The target is R-spondin 2.

Target sequence: MPEEVLRDFTENGCRIENCDSCFSKDFCTKCKVGFYLHRGRCFDECPDGFAPLDESMECVEGCEVGHWSEWGTCSRNNRTCGFKWGLETRTRQIVKKPAKDTIPCPTIAESRRCKMAMRHCPGGN

Starting nanobody sequence (numbered sequentially, as is the target): QVQLQESGGGLVQAGGSLRLSCAASERLSRIQSIGWFRQAPGREREFLAQIRFIADSTYYAESVKDRTTISRDNAKNTVYLEMNNLNADDTGIYFCAAFAPDSRNREVWNNYWGQGTQVTVSS

Modelled complex:
């Protein structure tokens, strides 16, 4: 009985593309399989800034990161001298947290190989 | 079955504000979403705002987004609608609706509507 009433409403009053159930003719509440609900409509891919949540087939706030920092000092074994090669690292901050912990963020740290300016440490070896 | 009860309607002067409550008979964690709608005489039911509990997000109709806030109190199983800067076009019956599983068959999903609360904006 409740399912029949719901289906009659969605079949007769819901004309939203790829939508299974509507609150109204202009507002979808559940999309067909393979589509994600976003602002009362159904999409096969979520708009920019949003990420799919498979648990509910909805688009939710995605993760947004800021600009990269400058590259840090070339180092190895916590030293800035005493080696030919080291690693330099840059970071960036998360400026908008995702709606769920299960939504991945872009990488917030990266490293690259760099040539140290000083192969010998001052004052000794 | 989810039951919803609206309250907080009444007579409001133009330029004023309203704060409506939608009390649910079940924990909000068992509901996928609650939305607010309104209907003026002779017009179709109009979507205003929605809160989605699994997605943990809110969404507002463009026509009211600048003056409307939807919020919740999980301890009271209640969703609120606040709307500011009211005018005569805001007069109507305001309804809340839930999209939630049937208590007898949780694979079946239904819309559950409240009785509505009258809001009248005087000039």
């Amino acid at each position: 009985m409740p399912e029949e009433v719901l289906r009659d409403f969605t079949e007769n009053g819901c004309r939203i593309e790829n939508c299974d159930s509507c609150f109204s003719k202009d507002f979808c509440t559940k999309c067909k399989v393979g589509f994600y609900l976003h602002r009362g409509r159904c999409f096969d891919e979520c708009p920019d800034g949003f990420a799919p949540l498979d648990e509910s087939m909805e688009c939710v706030e995605g993760c947004e990161v800021g600009h990269w920092s400058e590259w840090g000092t070339c180092s190895r074994n916590n030293r800035t001298c005493g080696f030919k090669w080291g690693l330099e690292t840059r970071t960036r901050q998360i400026v908008k947290k995702p709606a769920k912990d299960t939504i991945p963020c872009p990488t917030i740290a990266e490293s690259r190989r760099c040539k140290m300016a000083m192969r010998h440490c001052p004052g000794g070896n | 079955q989810v039951q919803l009860q609206e309250s907080g309607g009444g007579l409001v002067q133009a330029g004023g504000s309203l704060r409506l409550s939608c009390a649910a008979s079940e924990r909000l964690s068992r509901i996928q979403s609650i939305g607010w709608f309104r209907q003026a005489p002779g017009r179709e039911r109009e979507f205003l705002a929605q809160i989605r509990f699994i997605a943990d997000s809110t969404y507002y109709a463009e026509s009211v987004k600048d003056r409307t806030t939807i919020s919740r109190d999980n301890a009271k199983n209640t969703v609120y609608l606040e709307m500011n800067n009211l005018n005569a076009d805001d007069t109507g019956i305001y309804f809340c609706a839930a999209f939630a599983p049937d208590s007898r068959n949780r694979e079946v999903w239904n819309n559950y509507w409240g009785q509505g609360t009258q809001v009248t904006v005087s000039s």

Every structure here is a model, and every verdict on binding is a prediction computed from a modeled interface, not a measurement.

Step 1. In the nanobody's CDR2, Arg52 packs against target Glu58, forms a salt bridge with it and hydrogen-bonds to the backbone of target Cys59. In CDR3, Asn111 hydrogen-bonds to the backbone of target Cys22 and rests on target Phe23. What happens with p.Arg52Lys and p.Asn111Asp together?

Prediction: The pair is computed to be unfavorable, and the starting design remains the parent sequence. The variant cannot be placed reliably on the target. Lysine has fewer hydrogen-bond donors than arginine, and aspartate lacks asparagine's donor group, so either could be responsible.

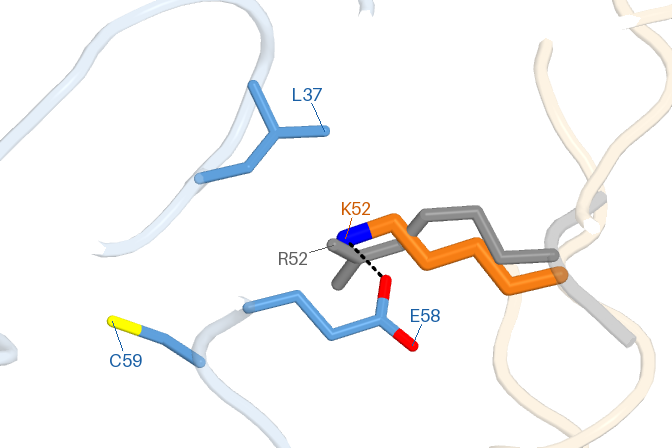
The p.Arg52Lys site with target Leu37, Glu58 and Cys59, with the old side chain gray, the new one orange and target residues blue, as in all close-ups. Only one of the repeated predictions is pictured each time, with dashes for its possible hydrogen bonds; the text follows the consensus of the predictions, so the two can differ.

Step 2. Ile54 in CDR2 lies against target Glu55 and Ser56, and its backbone hydrogen-bonds to target Lys100. How does p.Ile54Lys fare?

Prediction: This mutation is predicted to be harmful and is dropped. The model gives no trustworthy pose. A lysine might pair with target Glu55, but it sacrifices branched hydrophobic packing and may bring like charge near target Lys100.

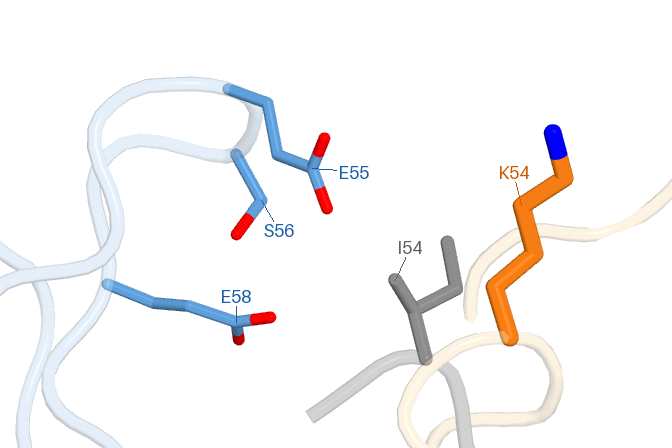
The p.Ile54Lys site with target Glu55, Ser56 and Glu58.

Step 3. In CDR3, Phe99 packs against target Phe23, Thr29 and Lys30, while Trp109 only grazes that lysine. What follows from p.Phe99Trp with p.Trp109Arg?

Prediction: The combination is predicted to be tolerated, with no real gain, so the parent sequence stays. Its pose is too uncertain to read. Tryptophan keeps an aromatic ring at 99 and position 109 had little contact to lose, which may explain the indifference.

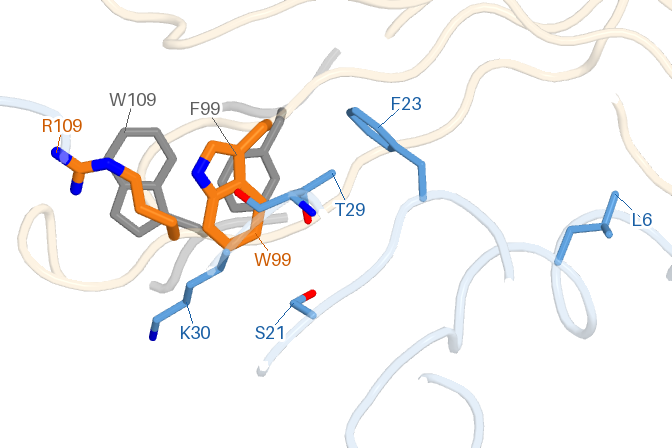
The p.Phe99Trp and p.Trp109Arg sites with target Leu6, Ser21, Phe23, Thr29 and Lys30.

Step 4. Ile34 in CDR1 has no lasting contact with the target, and Phe99 lies on target Phe23, Thr29 and Lys30. What do p.Ile34Val and p.Phe99His do?

Prediction: Together they are predicted to be harmless but no improvement, and neither is kept. The nanobody's Val34 also stays clear of the target. Its His99 packs against target Phe23 and Thr29 and hydrogen-bonds to the threonine, perhaps offsetting the lost contact with target Lys30.

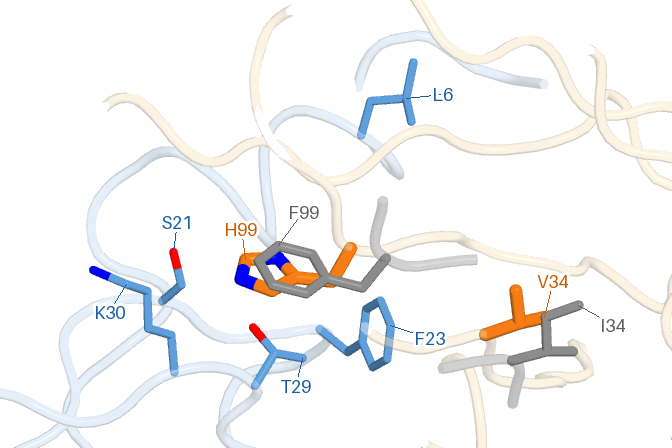
The p.Phe99His and p.Ile34Val sites with target Leu6, Ser21, Phe23, Thr29 and Lys30.

Step 5. Tyr59 in CDR2 leans on target Arg39. What is the effect of removing its hydroxyl with p.Tyr59Phe?

Prediction: The mutation is computed to be neutral, leaving the parent sequence in place. No dependable pose emerges, but the result suggests that the hydroxyl contributes little, since either ring can lie against an arginine.

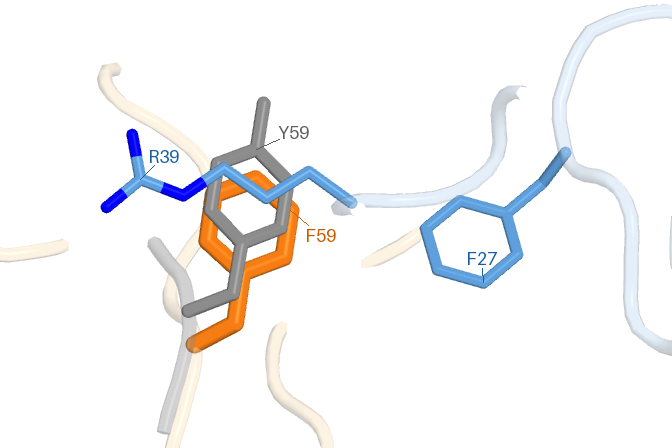
The p.Tyr59Phe site with target Phe27 and Arg39.

Step 6. The nanobody's Arg52 engages the side chain of target Glu58 and the backbone of target Cys59. How does p.Arg52Lys do alone?

Prediction: It is predicted to be damaging and is discarded. The pose is again unresolved. This mutation suffices for a loss like that of step 1, so positive charge alone apparently cannot replace arginine's contacts.

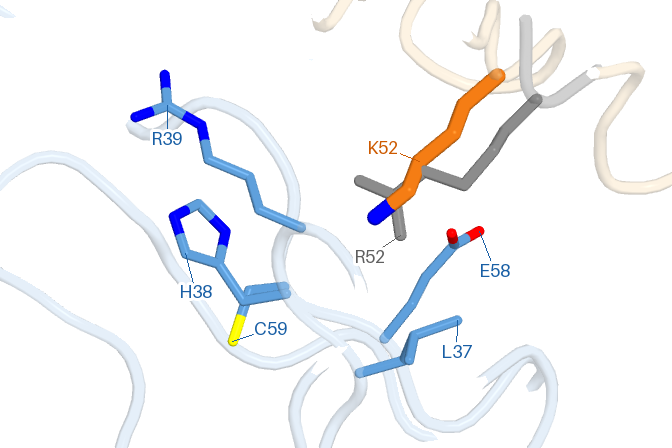
The p.Arg52Lys site with target Leu37, His38, Arg39, Glu58 and Cys59.

Step 7. Arg52 still contacts target Glu58 and Cys59, whereas Val108 in CDR3 has no steady partner on the target. What comes of p.Arg52Thr with p.Val108Ile?

Prediction: The pair is predicted to be helpful, and both mutations enter the parent sequence. The nanobody's Thr52 packs against and hydrogen-bonds to target Glu58, its Ile108 makes no lasting contact, and its Phe99 now reaches target Ser21. The salt bridge is evidently dispensable. A short polar side chain may meet the glutamate with less flexibility to lose than lysine, though an indirect contribution from position 108 cannot be excluded.

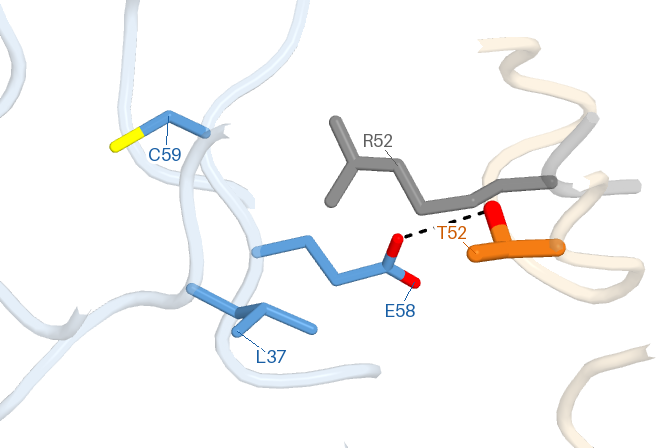
The p.Arg52Thr site with target Leu37, Glu58 and Cys59.

Step 8. Ser33 in CDR1 just brushes target Phe23. What does p.Ser33Ile bring?

Prediction: The mutation is computed to be favorable and is carried forward. Ile33 packs against target Phe23 and Thr29. Elsewhere on the nanobody, Gln32 gains a hydrogen bond to the backbone of target Ser56, and framework Trp113 settles on target Phe23. The larger, nonpolar side chain probably covers hydrophobic surface that serine left open.

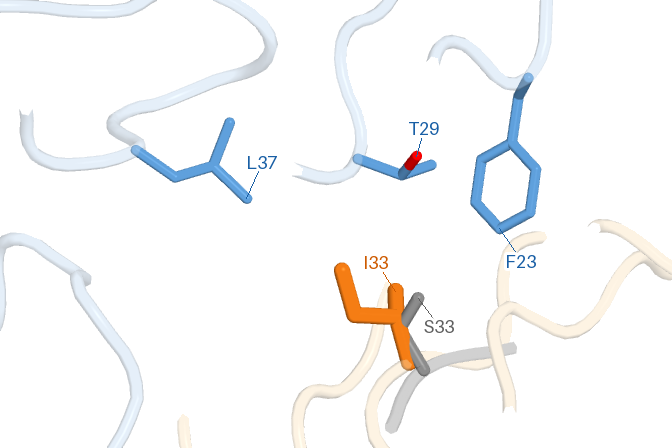
The p.Ser33Ile site with target Phe23, Thr29 and Leu37.

Step 9. Gly35 in CDR1 makes only glancing contact with target Phe23, and Pro101 in CDR3 has no persistent contact. How do p.Gly35Asn and p.Pro101Arg fare together?

Prediction: They are predicted to be advantageous, and both join the parent sequence. The nanobody shifts on the target. Its Asn35 lightly touches target Phe27 and Thr29, and its Arg101 hydrogen-bonds to the backbone of target Glu55. Framework Phe37 gains packing against target Ser24 and Phe27. In CDR1, Ile33 leaves target Phe23 and Thr29, and Gln32 trades its hydrogen bond to target Ser56 for packing. The gain may come from the new seating as a whole, and this step cannot divide the credit.

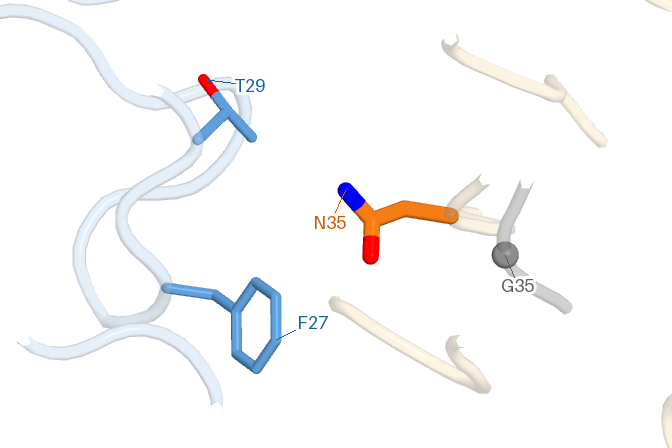
The p.Gly35Asn site with target Phe27 and Thr29.

Step 10. The nanobody's Ile54 now rests against target Leu53 and Lys100, and its Phe99 against target Lys30. What results from p.Ile54Leu with p.Phe99Ala?

Prediction: This pair is predicted to be very harmful and is not retained. No reliable pose is found. Leucine only moves a branch, while alanine removes a whole ring, making position 99 the likelier cause, though the two are untested separately at this point.

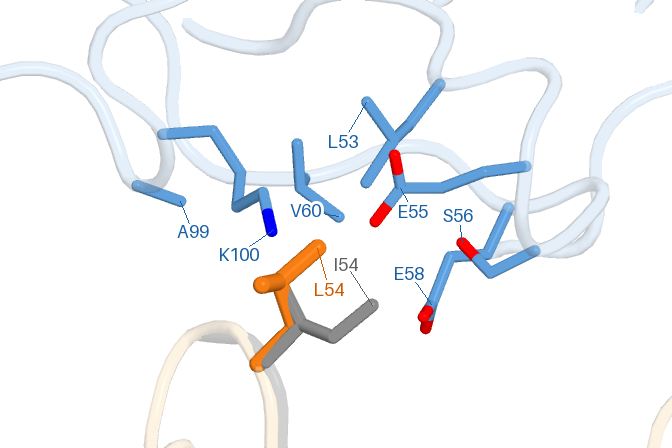
The p.Ile54Leu site, with the variant laid onto the earlier design's pose, showing target Leu53, Glu55, Ser56, Glu58, Val60, Ala99 and Lys100.

Step 11. The nanobody's Phe99 packs against target Lys30. What does p.Phe99Ser do by itself?

Prediction: The mutation is computed to be strongly unfavorable, so phenylalanine stays. The variant's placement is uncertain. Rings were tolerated here in the earlier pose, whereas both small replacements accompany large losses. Ring-sized bulk probably covers the hydrocarbon stem of target Lys30 or supports the shape of CDR3.

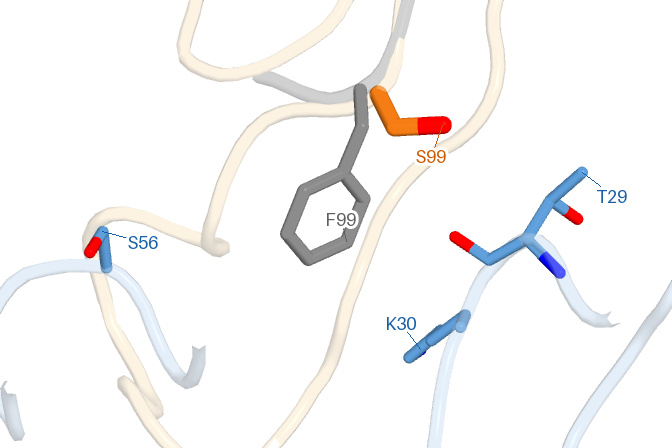
The p.Phe99Ser site, with the variant laid onto the earlier design's pose, showing target Thr29, Lys30 and Ser56.

Step 12. Gln32 in CDR1 sits against target Ser56. What is the outcome of p.Gln32Tyr?

Prediction: Tyrosine is predicted to be helpful and becomes part of the parent sequence. It packs against target Glu55 and Ser56 and hydrogen-bonds to the Glu55 backbone. The nanobody's Trp109 gains a bond to that same backbone while leaving target Ser56. Its Ile33 reaches target Glu58, and its Asn111 loses a hydrogen bond to target Ser21. A broad side chain with a hydrogen-bond donor seems to hold this target loop better than glutamine does.

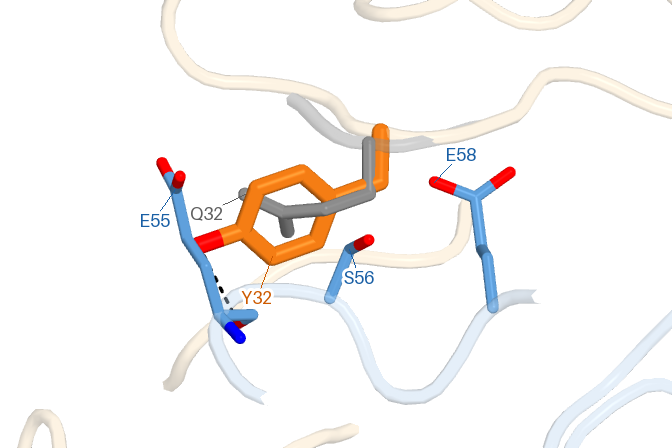
The p.Gln32Tyr site with target Glu55, Ser56 and Glu58.

Step 13. The nanobody's Tyr32 and Arg101 both hydrogen-bond to the backbone of target Glu55, and the tyrosine also packs against target Glu55 and Ser56. What happens with p.Tyr32Arg and p.Arg101Pro?

Prediction: The exchange is predicted to be tolerated without benefit, and the parent sequence is unchanged. Arg32 forms salt bridges with target Glu55 and Glu58 and hydrogen-bonds to target Ser56, but sits near the like charge of target Lys100. The nanobody's Pro101 makes no steady contact. Its CDR2 gains packing against target Val60, Glu61 and Ala99, while contacts with target Leu53 and Lys30 are lost. The gains and losses plausibly cancel.

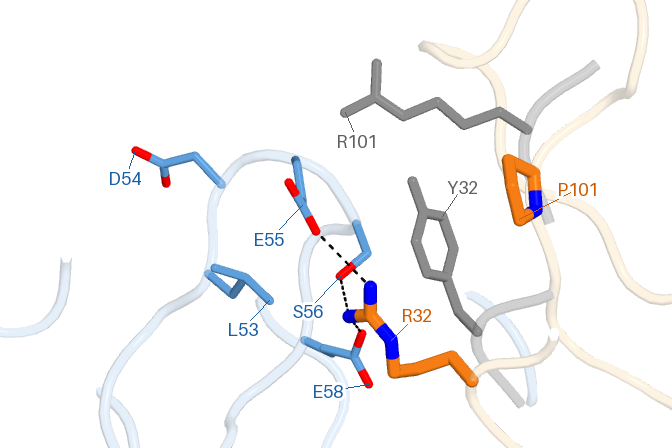
The p.Tyr32Arg and p.Arg101Pro sites with target Leu53, Asp54, Glu55, Ser56 and Glu58.

Step 14. The nanobody's Tyr32 engages target Glu55 and Ser56, and its Phe99 lies against target Lys30. How do p.Tyr32Gln and p.Phe99His fare?

Prediction: The combination is predicted to be severely damaging and is set aside. Gln32 keeps only the packing against target Ser56, and His99 hardly reaches target Thr29. The nanobody's Ile33 and Trp109 also lose their packing against target Glu58 and Met57, respectively. Undoing step 12 probably explains part of the loss. Histidine, tolerated in step 4, may also suit the shifted pose less well.

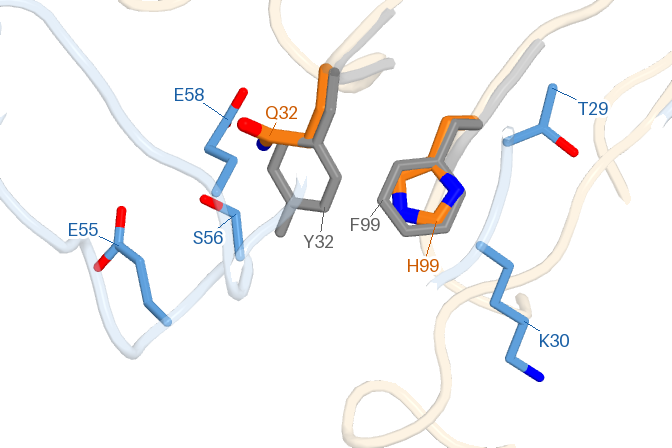
The p.Tyr32Gln and p.Phe99His sites with target Thr29, Lys30, Glu55, Ser56 and Glu58.

Step 15. Asn35 in CDR1 lightly touches target Phe27 and Thr29. What does p.Asn35Ser do?

Prediction: Serine is computed to be highly unfavorable, and asparagine is retained. The pose shifts, with Ser35 packing against target Phe23. The nanobody's Ile33 returns from target Glu58 to target Phe23 and Thr29, and its Thr52 regains a hydrogen bond to target Glu58, but its Tyr32 loses hold of target Glu55. Asparagine's own contacts are too slight to explain the loss. It may act as a spacer that sets the binding orientation, a job for which serine and glycine could be too small.

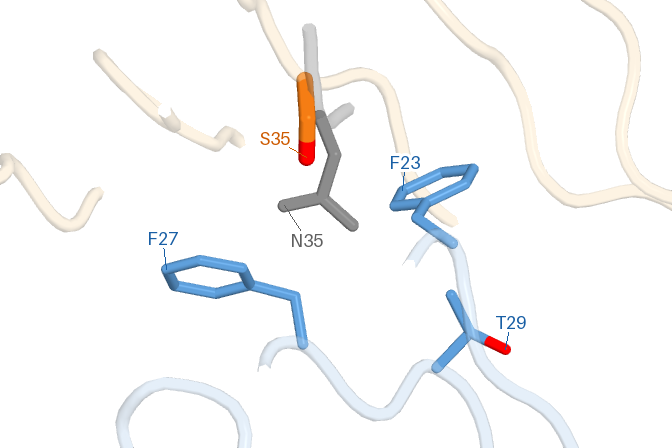
The p.Asn35Ser site with target Phe23, Phe27 and Thr29.

The best design overall is that of step 12, carrying p.Gln32Tyr, p.Ser33Ile, p.Gly35Asn, p.Arg52Thr, p.Pro101Arg and p.Val108Ile. It is predicted to bind far better than the start, and its interface is modeled with confidence.

Final sequence: QVQLQESGGGLVQAGGSLRLSCAASERLSRIYIINWFRQAPGREREFLAQITFIADSTYYAESVKDRTTISRDNAKNTVYLEMNNLNADDTGIYFCAAFARDSRNREIWNNYWGQGTQVTVSS

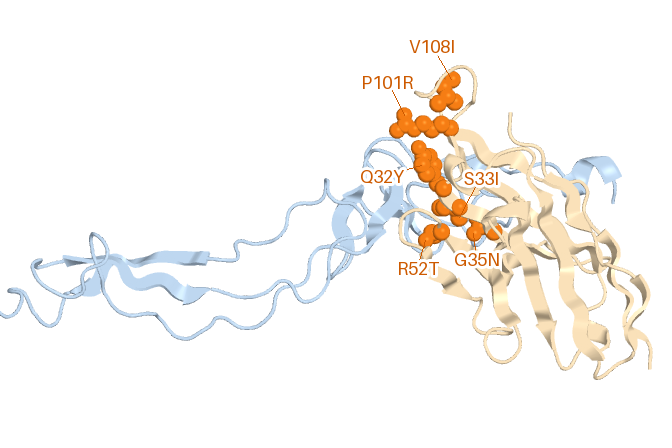
The whole final complex, with the target pale blue, the nanobody pale orange and side chains that differ from the start as orange spheres.

The predictions favor a binder that covers the target's hydrophobic patch at Phe23 and Phe27 with aromatic side chains. The nanobody's framework Phe37, Phe47, Phe95 and Trp113 do this in the model, with the last two also meeting target Leu6, while framework Arg45 hydrogen-bonds to nearby target backbone. None of these was mutated, so their importance is inferred from contacts alone. The nanobody's Tyr59 adds a ring against target Phe27 and Arg39, and its Asn111 bonds to target Thr29.

Along the acidic stretch from target Glu55 to Glu58, the predictions favor large side chains that donate hydrogen bonds, as the nanobody's Tyr32, Arg101 and Trp109 do. They also favor isoleucine at nanobody positions 33 and 54, against target Glu58 and Leu53, phenylalanine at 99 against target Lys30, and asparagine at 35. Threonine at 52 is favored in company with isoleucine at 108. The choices they disfavor are lysine at 52 or 54, a small residue at 99, serine at 35 and a return to glutamine at 32.